Nanobody substitutions against a Helicobacter YafQ family toxin

The target is a type II toxin-antitoxin system YafQ family toxin from Helicobacter: MRELEYKKSFFKDAQVLAKNGFDLTILNPLLDKLRSGEALESKYKDHQLQGKLKDYREFHLKGDILVLYKITDTMLTLCAIDNHNNLFKRFSK

The starting binder is a nanobody, numbered sequentially along its chain: QVQLQESGGGLVQPGGSLRLSCAASGSDDRLRLAGWYRQPPGKQREWVATISDEGSTDYADSVKGRFAISRDNAKNTVYLQMNDLKPEDTAVYYCNAMFRYGFSWGQGTQVTVSS

Modelled complex:
């Protein structure tokens, strides 16, 4: 199984979502699958990003909320969790 | 799998104090980010306070100056000191915590503020 790491940006994002009532426990089964090497169900639209962001992957967690992450053979790194518009602004430049 | 257990709820008169505890058990996974939430009768669950793994705290406006969140990493436990309690503080209080390998909710503890 891969080790799991959270970037500081993810911790900050998680605090904001939690304050707004978002239930982060829905991440648990998805994190388990990503750590074990299992594919996420198609409804999460898990995919690699393009261009300058090609080292990132993202999936759709619930509603407009996306999770941005990196993955290697040994490490799963959660980088951000936010709505699409905010992620685009934060990571496009 | 980490389990969270709240304690310290009860019946208290307005102006009184209670101290809630939330202890993690069931594995050696340590608390990272923890928070307290509450669900008043007939209402949605709302955020109360958060504490980071670095000890930084934040509070909802309705509880600032009256509530204090703290943590004891040796006991893998988070606390909520509630002072100057008001009838509107009546709710089931839940803890939620982020661990290295996931997130968990506690089962809740009832706080009732009534004369």
């Amino acid at each position: 199984m891969r080790e799991l790491e959270y970037k500081k940006s993810f911790f900050k994002d998680a605090q904001v979502l939690a304050k707004n009532g978002f239930d982060l426990t829905i991440l648990n089964p998805l994190l388990d699958k990503l750590r074990s090497g299992e594919a996420l169900e198609s409804k999460y639209k898990d995919h690699q990003l393009q261009g300058k962001l090609k080292d990132y992957r993202e999936f759709h967690l619930k509603g407009d909320i996306l999770v941005l992450y990196k993955i290697t053979d040994t490490m799963l790194t959660l980088c951000a969790i936010d709505n699409h518009n905010n992620l685009f602004k934060r990571f496009s430049k | 799998q980490v389990q969270l257990q709240e304690s310290g709820g009860g019946l208290v008169q307005p102006g009184g104090s209670l101290r809630l505890s939330c202890a993690a058990s069931g594995s050696d996974d340590r608390l990272r980010l923890a928070g307290w939430y509450r669900q008043p009768p007939g209402k949605q669950r709302e955020w109360v306070a958060t504490i980071s793994d670095e000890g930084s705290t934040d509070y909802a406006d309705s509880v600032k100056g009256r509530f204090a969140i703290s943590r004891d990493n040796a006991k893998n436990t988070v606390y909520l000191q509630m002072n100057d309690l008001k009838p509107e503080d009546t709710a089931v209080y839940y803890c939620n915590a982020m661990f290295r390998y996931g997130f968990s909710w506690g089962q809740g503890t009832q706080v009732t503020v009534s004369s």

All structures and binding effects described here are predicted by computer, not measured in a laboratory.

The first mutant is Leu33→Ile in the binder's CDR1, where the leucine rests against target Gln15. It is predicted to bind on par with the starting design, which remains the current lead. Isoleucine keeps the Gln15 contact and also reaches target Phe11, but rearranging a side chain of the same size seems to gain little.

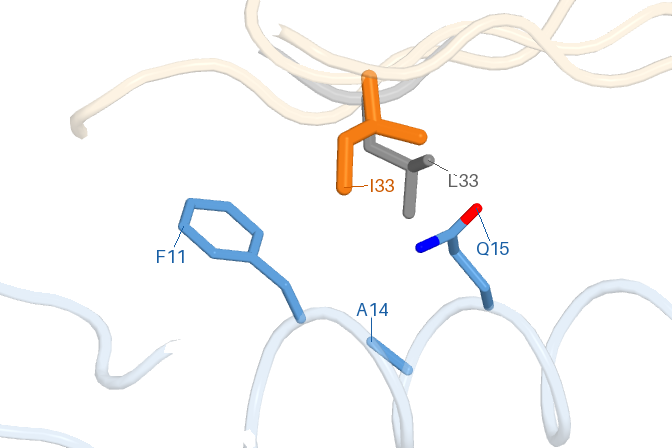
Leu33→Ile beside target Phe11, Ala14 and Gln15, with the old side chain in gray, the new one in orange and target residues in blue. Here and below, any dashes link polar atoms that lie close in one sampled model; the description keeps to bonds found in a majority of the models.

Leu31→Ile changes a CDR1 residue that has no lasting contact with the target. Predicted binding improves, and this mutant becomes the current lead. Isoleucine makes no lasting contact either, so the interface does not explain the gain; an effect on loop shape is one possibility.

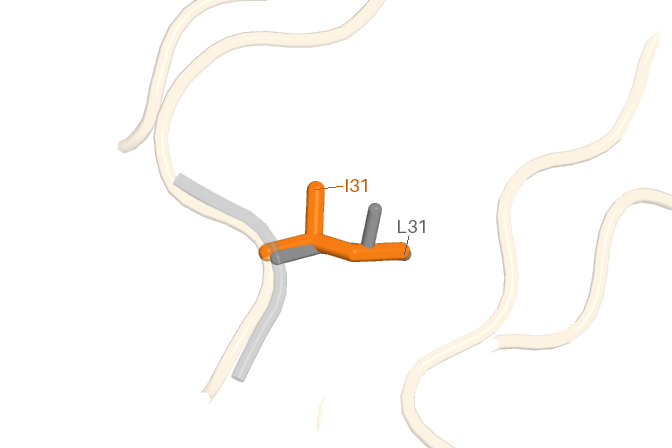
Leu31→Ile, with no target residue near enough to draw.

In CDR3, Tyr101→Arg replaces a residue that hydrogen-bonds to target Glu3 and lies against Leu4 and Arg35. The substitution is expected to lower affinity. Those contacts disappear, as do neighboring Arg100's hydrogen bonds to target Leu4 and Tyr6, although binder Leu33 and Phe103 pick up contacts. The new positive charge sits near target Arg35, so repulsion probably adds to the cost of losing the ring.

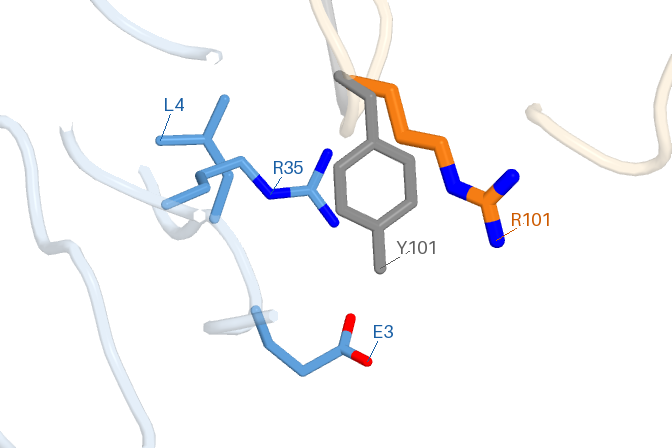
Tyr101→Arg with target Glu3, Leu4 and Arg35.

Leu33→Arg alters the CDR1 leucine, which in the current lead touches target Ala14 and Gln15. With this substitution, the binder is predicted to bind worse. Arginine lies against target Phe11 and hydrogen-bonds to Gln15, but the Ala14 contact goes, along with binder Arg100's bond to the Leu4 backbone. This largely nonpolar patch of helix may suit a charged group poorly.

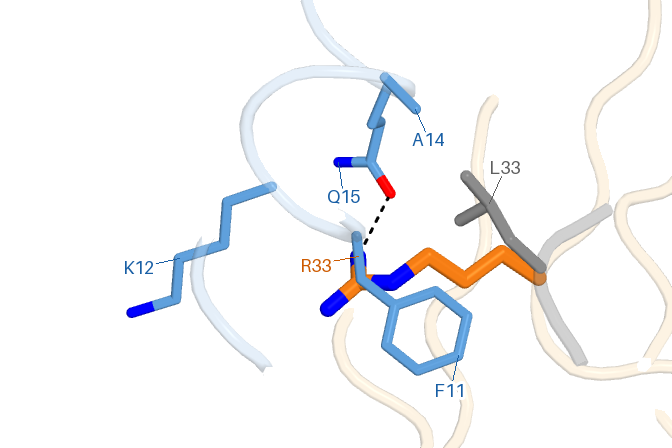
Leu33→Arg with target Phe11, Lys12, Ala14 and Gln15.

Phe103→Leu changes a CDR3 residue whose ring nestles against target Leu24, Thr25 and Leu27 while its backbone hydrogen-bonds to Asn28. The model suggests that affinity ends up far lower than before. No reliable binding arrangement emerges, so new contacts cannot be described. Leucine is also hydrophobic, which suggests that the site needs the size or flatness of a ring.

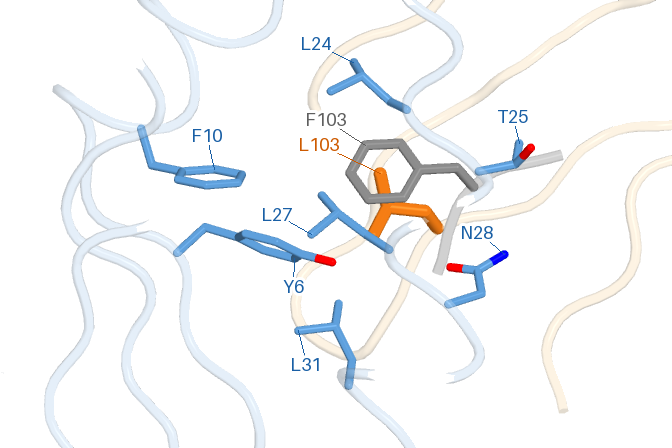
Phe103→Leu amid target residues including Phe10, Leu24, Thr25, Leu27 and Asn28.

Arg100→Gln, also in CDR3, replaces a residue that forms a salt bridge with target Glu3 and hydrogen-bonds to the Leu4 backbone and, through its own backbone, to Tyr6. This mutant is predicted to stick better than the current lead and takes its place. Glutamine gives up the salt bridge but keeps both hydrogen bonds, and framework Tyr37 gains one to the backbone of target Ala18. The bonds along the target strand apparently matter more than the charge pair.

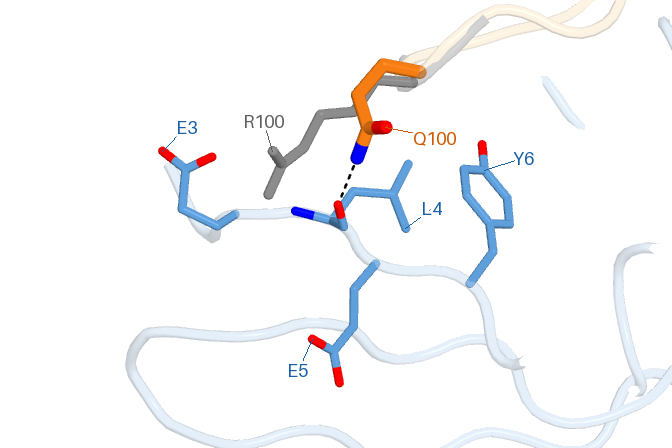
Arg100→Gln alongside target Glu3, Leu4, Glu5 and Tyr6.

Met98→Phe enlarges a CDR3 side chain that sits against the target's aromatic cluster of Tyr6, Phe10 and Phe11. The mutant is expected to bind much more weakly than the current lead. Phenylalanine touches all three plus Ala14, and binder Leu33 reaches Phe11. More contact need not mean a better fit: a rigid ring may crowd a space to which flexible methionine adapts.

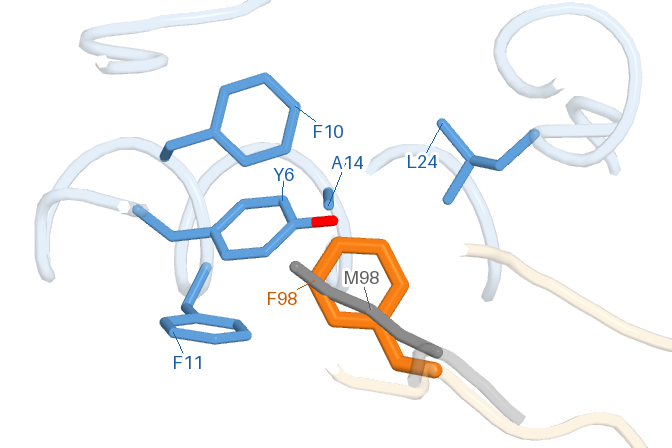
Met98→Phe with target Tyr6, Phe10, Phe11, Ala14 and Leu24.

Met98→Ala shortens the same side chain where it meets those three rings. Predicted binding is impaired. Alanine only grazes target Phe11, probably leaving the space underfilled. Together, the two mutants suggest a site that prefers an intermediate, pliable side chain.

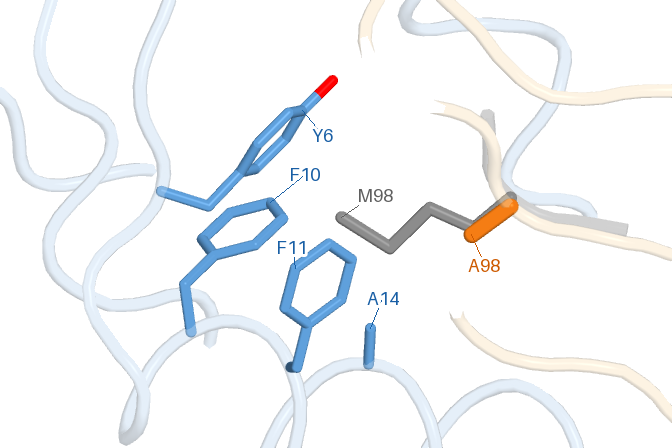
Met98→Ala with target Tyr6, Phe10, Phe11 and Ala14.

Gln100→His changes the CDR3 glutamine that hydrogen-bonds to target Leu4 and Tyr6. It is expected to leave affinity about intact, and glutamine stays. Histidine keeps both bonds; elsewhere, binder Leu33 gains a contact with Ala14 and Tyr101 loses its bond to Glu3. A polar, mostly uncharged side chain seems to suffice here.

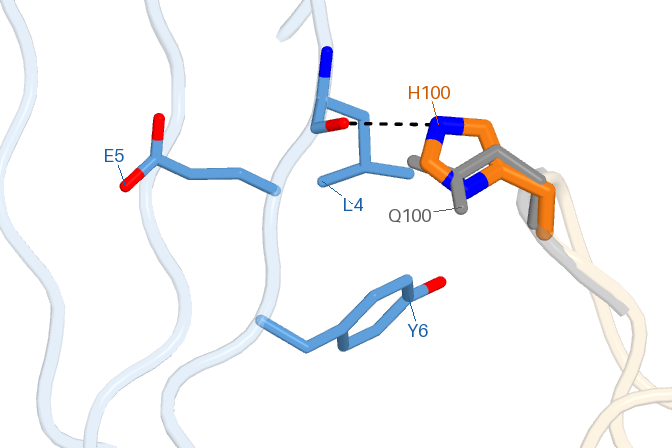
Gln100→His beside target Leu4, Glu5 and Tyr6.

Arg32→Ile replaces a CDR1 arginine that leans on target Phe11. If this substitution is made, the binder is predicted to bind worse. Isoleucine still touches Phe11, so the contacts give no clear reason. Arginine's reach, or the attraction between its charge and an aromatic ring, may be what is missed.

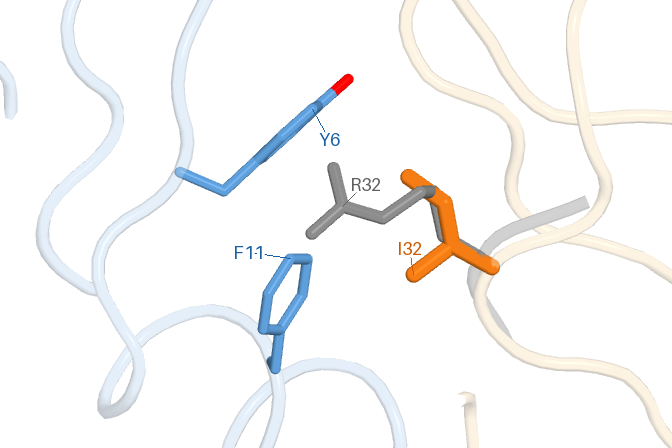
Arg32→Ile near target Tyr6 and Phe11.

Ser104→Gly removes a small CDR3 side chain that just brushes target Thr25. The model suggests that affinity stays about where it was, so serine is retained. Glycine brushes Thr25 too, and binder Phe103 adds a contact with Phe10. The serine side chain appears to contribute little.

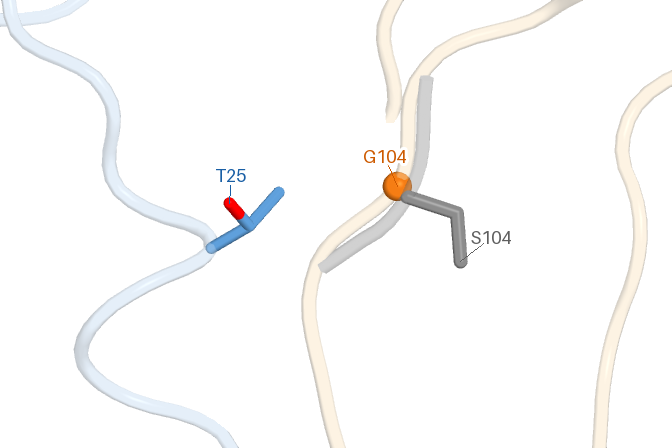
Ser104→Gly next to target Thr25.

Arg32→Phe puts a ring in place of the CDR1 arginine resting on target Phe11. This mutant is predicted to stick far worse than the current lead. The ring touches both Tyr6 and Phe11, and the backbone of binder Phe99 gains a hydrogen bond to Tyr6, so the contacts alone do not explain the drop. Both hydrophobic replacements fare poorly, hinting that arginine's charge or flexibility matters.

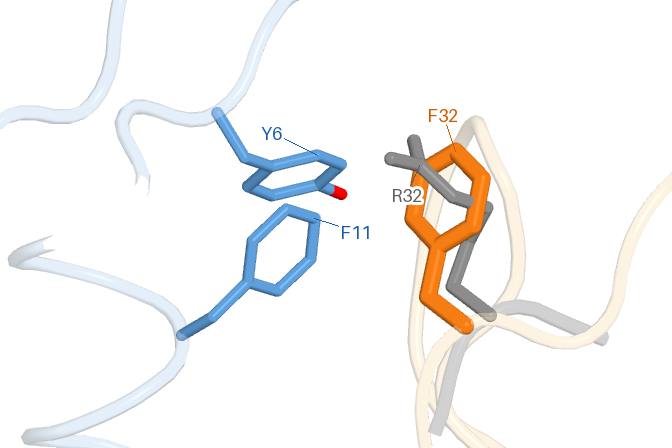
Arg32→Phe near target Tyr6 and Phe11.

Phe99→Ile changes a CDR3 residue that hardly touches target Tyr6. The mutant is predicted to show much weaker binding than the current lead. Its backbone hydrogen-bonds to Tyr6 and binder Leu33 reaches Ala14, but framework Tyr37 loses both its hold on Ala18 and its hydrogen bond there, while Trp105 loses its bond to target Asp23. These distant losses suggest that Phe99 supports the loop and thereby the way the binder sits.

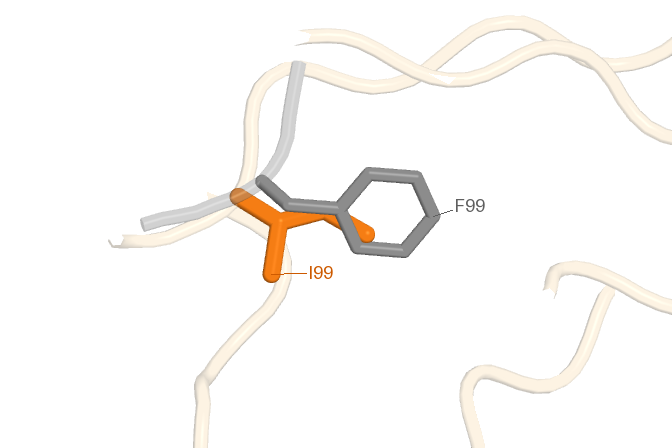
Phe99→Ile, with no target residue close enough to show.

Leu33→Phe enlarges the CDR1 leucine, now resting against target Gln15. Predicted binding is improved, making this mutant the current lead. Phenylalanine spans target Phe11, Ala14 and Gln15, although binder Tyr101 loses its hydrogen bond to Glu3. A broad, uncharged ring probably covers this helix face better than leucine, isoleucine or arginine can.

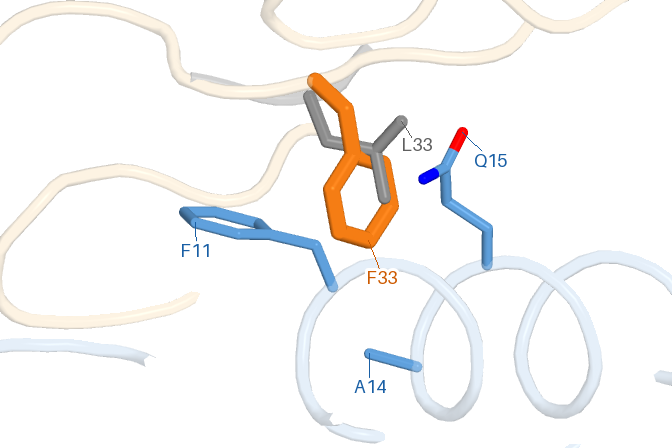
Leu33→Phe against target Phe11, Ala14 and Gln15.

Phe103→Tyr adds a hydroxyl to the CDR3 ring that contacts target Leu24, Thr25 and Leu27, with a backbone bond to Asn28. Affinity is expected to be roughly unchanged, and phenylalanine stays. Tyrosine keeps these contacts except Leu27; binder Asp53 gains one with Phe11, while Met98 loses its contacts with the aromatic cluster. Why that loss costs so little is unclear, but the result fits a preference for a ring at 103.

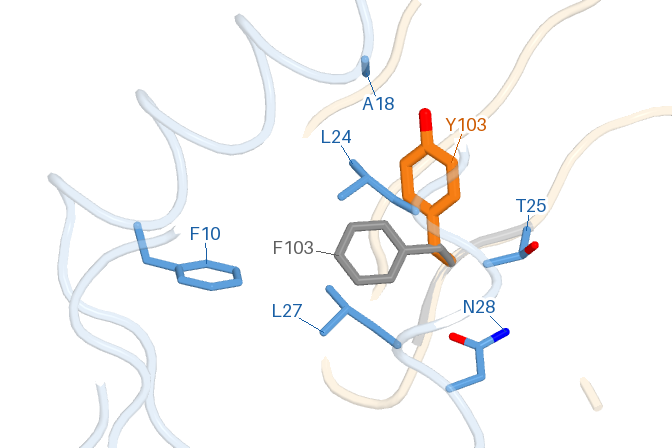
Phe103→Tyr among target Phe10, Ala18, Leu24, Thr25, Leu27 and Asn28.

Tyr101→Asn replaces the CDR3 ring lying against target Leu4 and Arg35. With this substitution, the binder is predicted to bind far worse. Asparagine hydrogen-bonds to Arg35 but loses the close fit against both residues. As with arginine here, the missing aromatic surface is a likely cause.

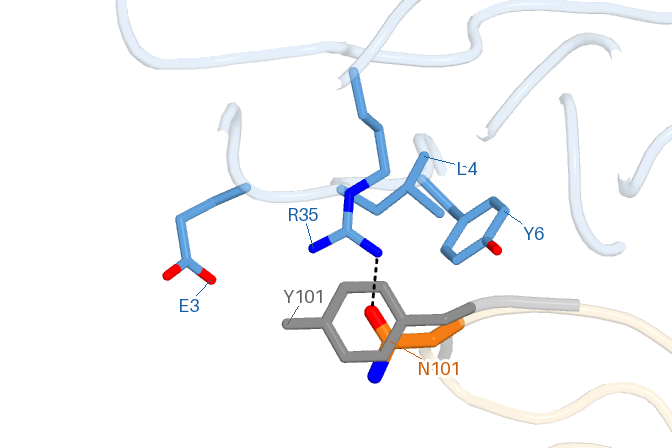
Tyr101→Asn with target Glu3, Leu4, Tyr6 and Arg35.

Phe99→Leu again alters the CDR3 residue that only skims target Tyr6. The model suggests that affinity is lower than before. Leucine skims Tyr6 too, so direct contacts do not explain the decline. The ring may have a structural role that leucine fills incompletely and isoleucine, branched nearer the backbone, fills still less well.

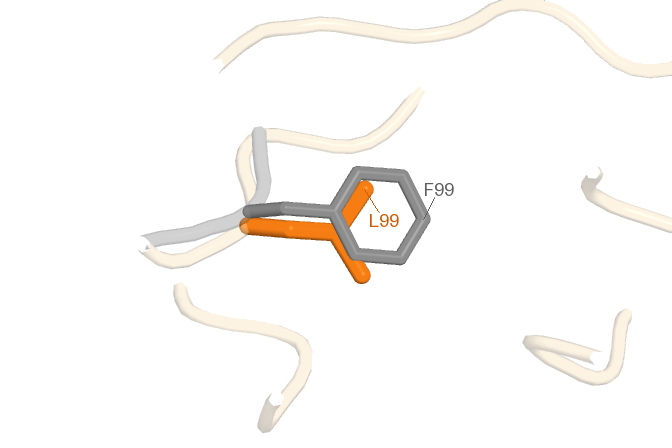
Phe99→Leu, with no target residue within drawing range.

The best design overall carries Leu31→Ile, Leu33→Phe and Arg100→Gln. It is predicted to bind far better than the starting nanobody, with a confidently modelled interface. Its sequence is: QVQLQESGGGLVQPGGSLRLSCAASGSDDRIRFAGWYRQPPGKQREWVATISDEGSTDYADSVKGRFAISRDNAKNTVYLQMNDLKPEDTAVYYCNAMFQYGFSWGQGTQVTVSS

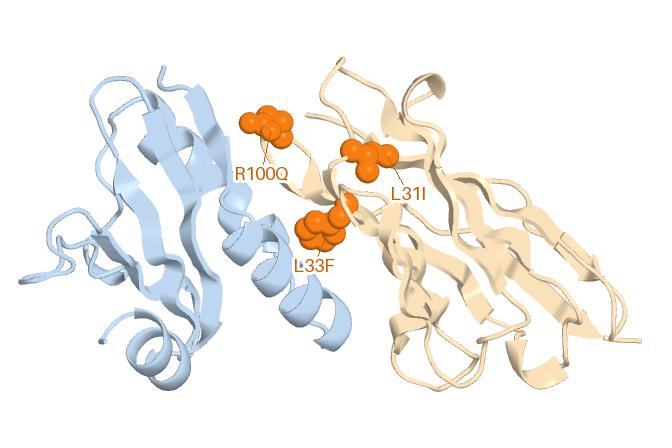
The whole final complex, with the target in pale blue, the binder in pale orange and the side chains that differ from the start as orange spheres.

Against this target, the predictions favor a binder that covers its hydrophobic and aromatic surfaces with closely fitting side chains. In CDR3, that means flexible methionine at 98 against target Tyr6, Phe10 and Phe11, tyrosine at 101 against Leu4 and Arg35, and phenylalanine or tyrosine at 103 against Leu24 and Thr25. Position 100 does best with glutamine or histidine, hydrogen-bonding to target Leu4 and Tyr6, and needs no salt bridge to Glu3. In CDR1, the predictions favor arginine at 32 on target Phe11 and phenylalanine at 33 across Phe11, Ala14 and Gln15.

Binder Ile31 and Phe99 are favored despite little or no direct contact, whereas 104 tolerates serine or glycine. The framework also contributes, through Tyr37 at target Ala18 and Trp47 at Lys19, and CDR2 Asp58 forms a salt bridge with Lys19, though none of these three was varied. The predictions argue against arginine at 33 or 101, hydrophobic replacements at 32, a much smaller or bulkier side chain at 98, and giving up the rings at 99, 101 or 103.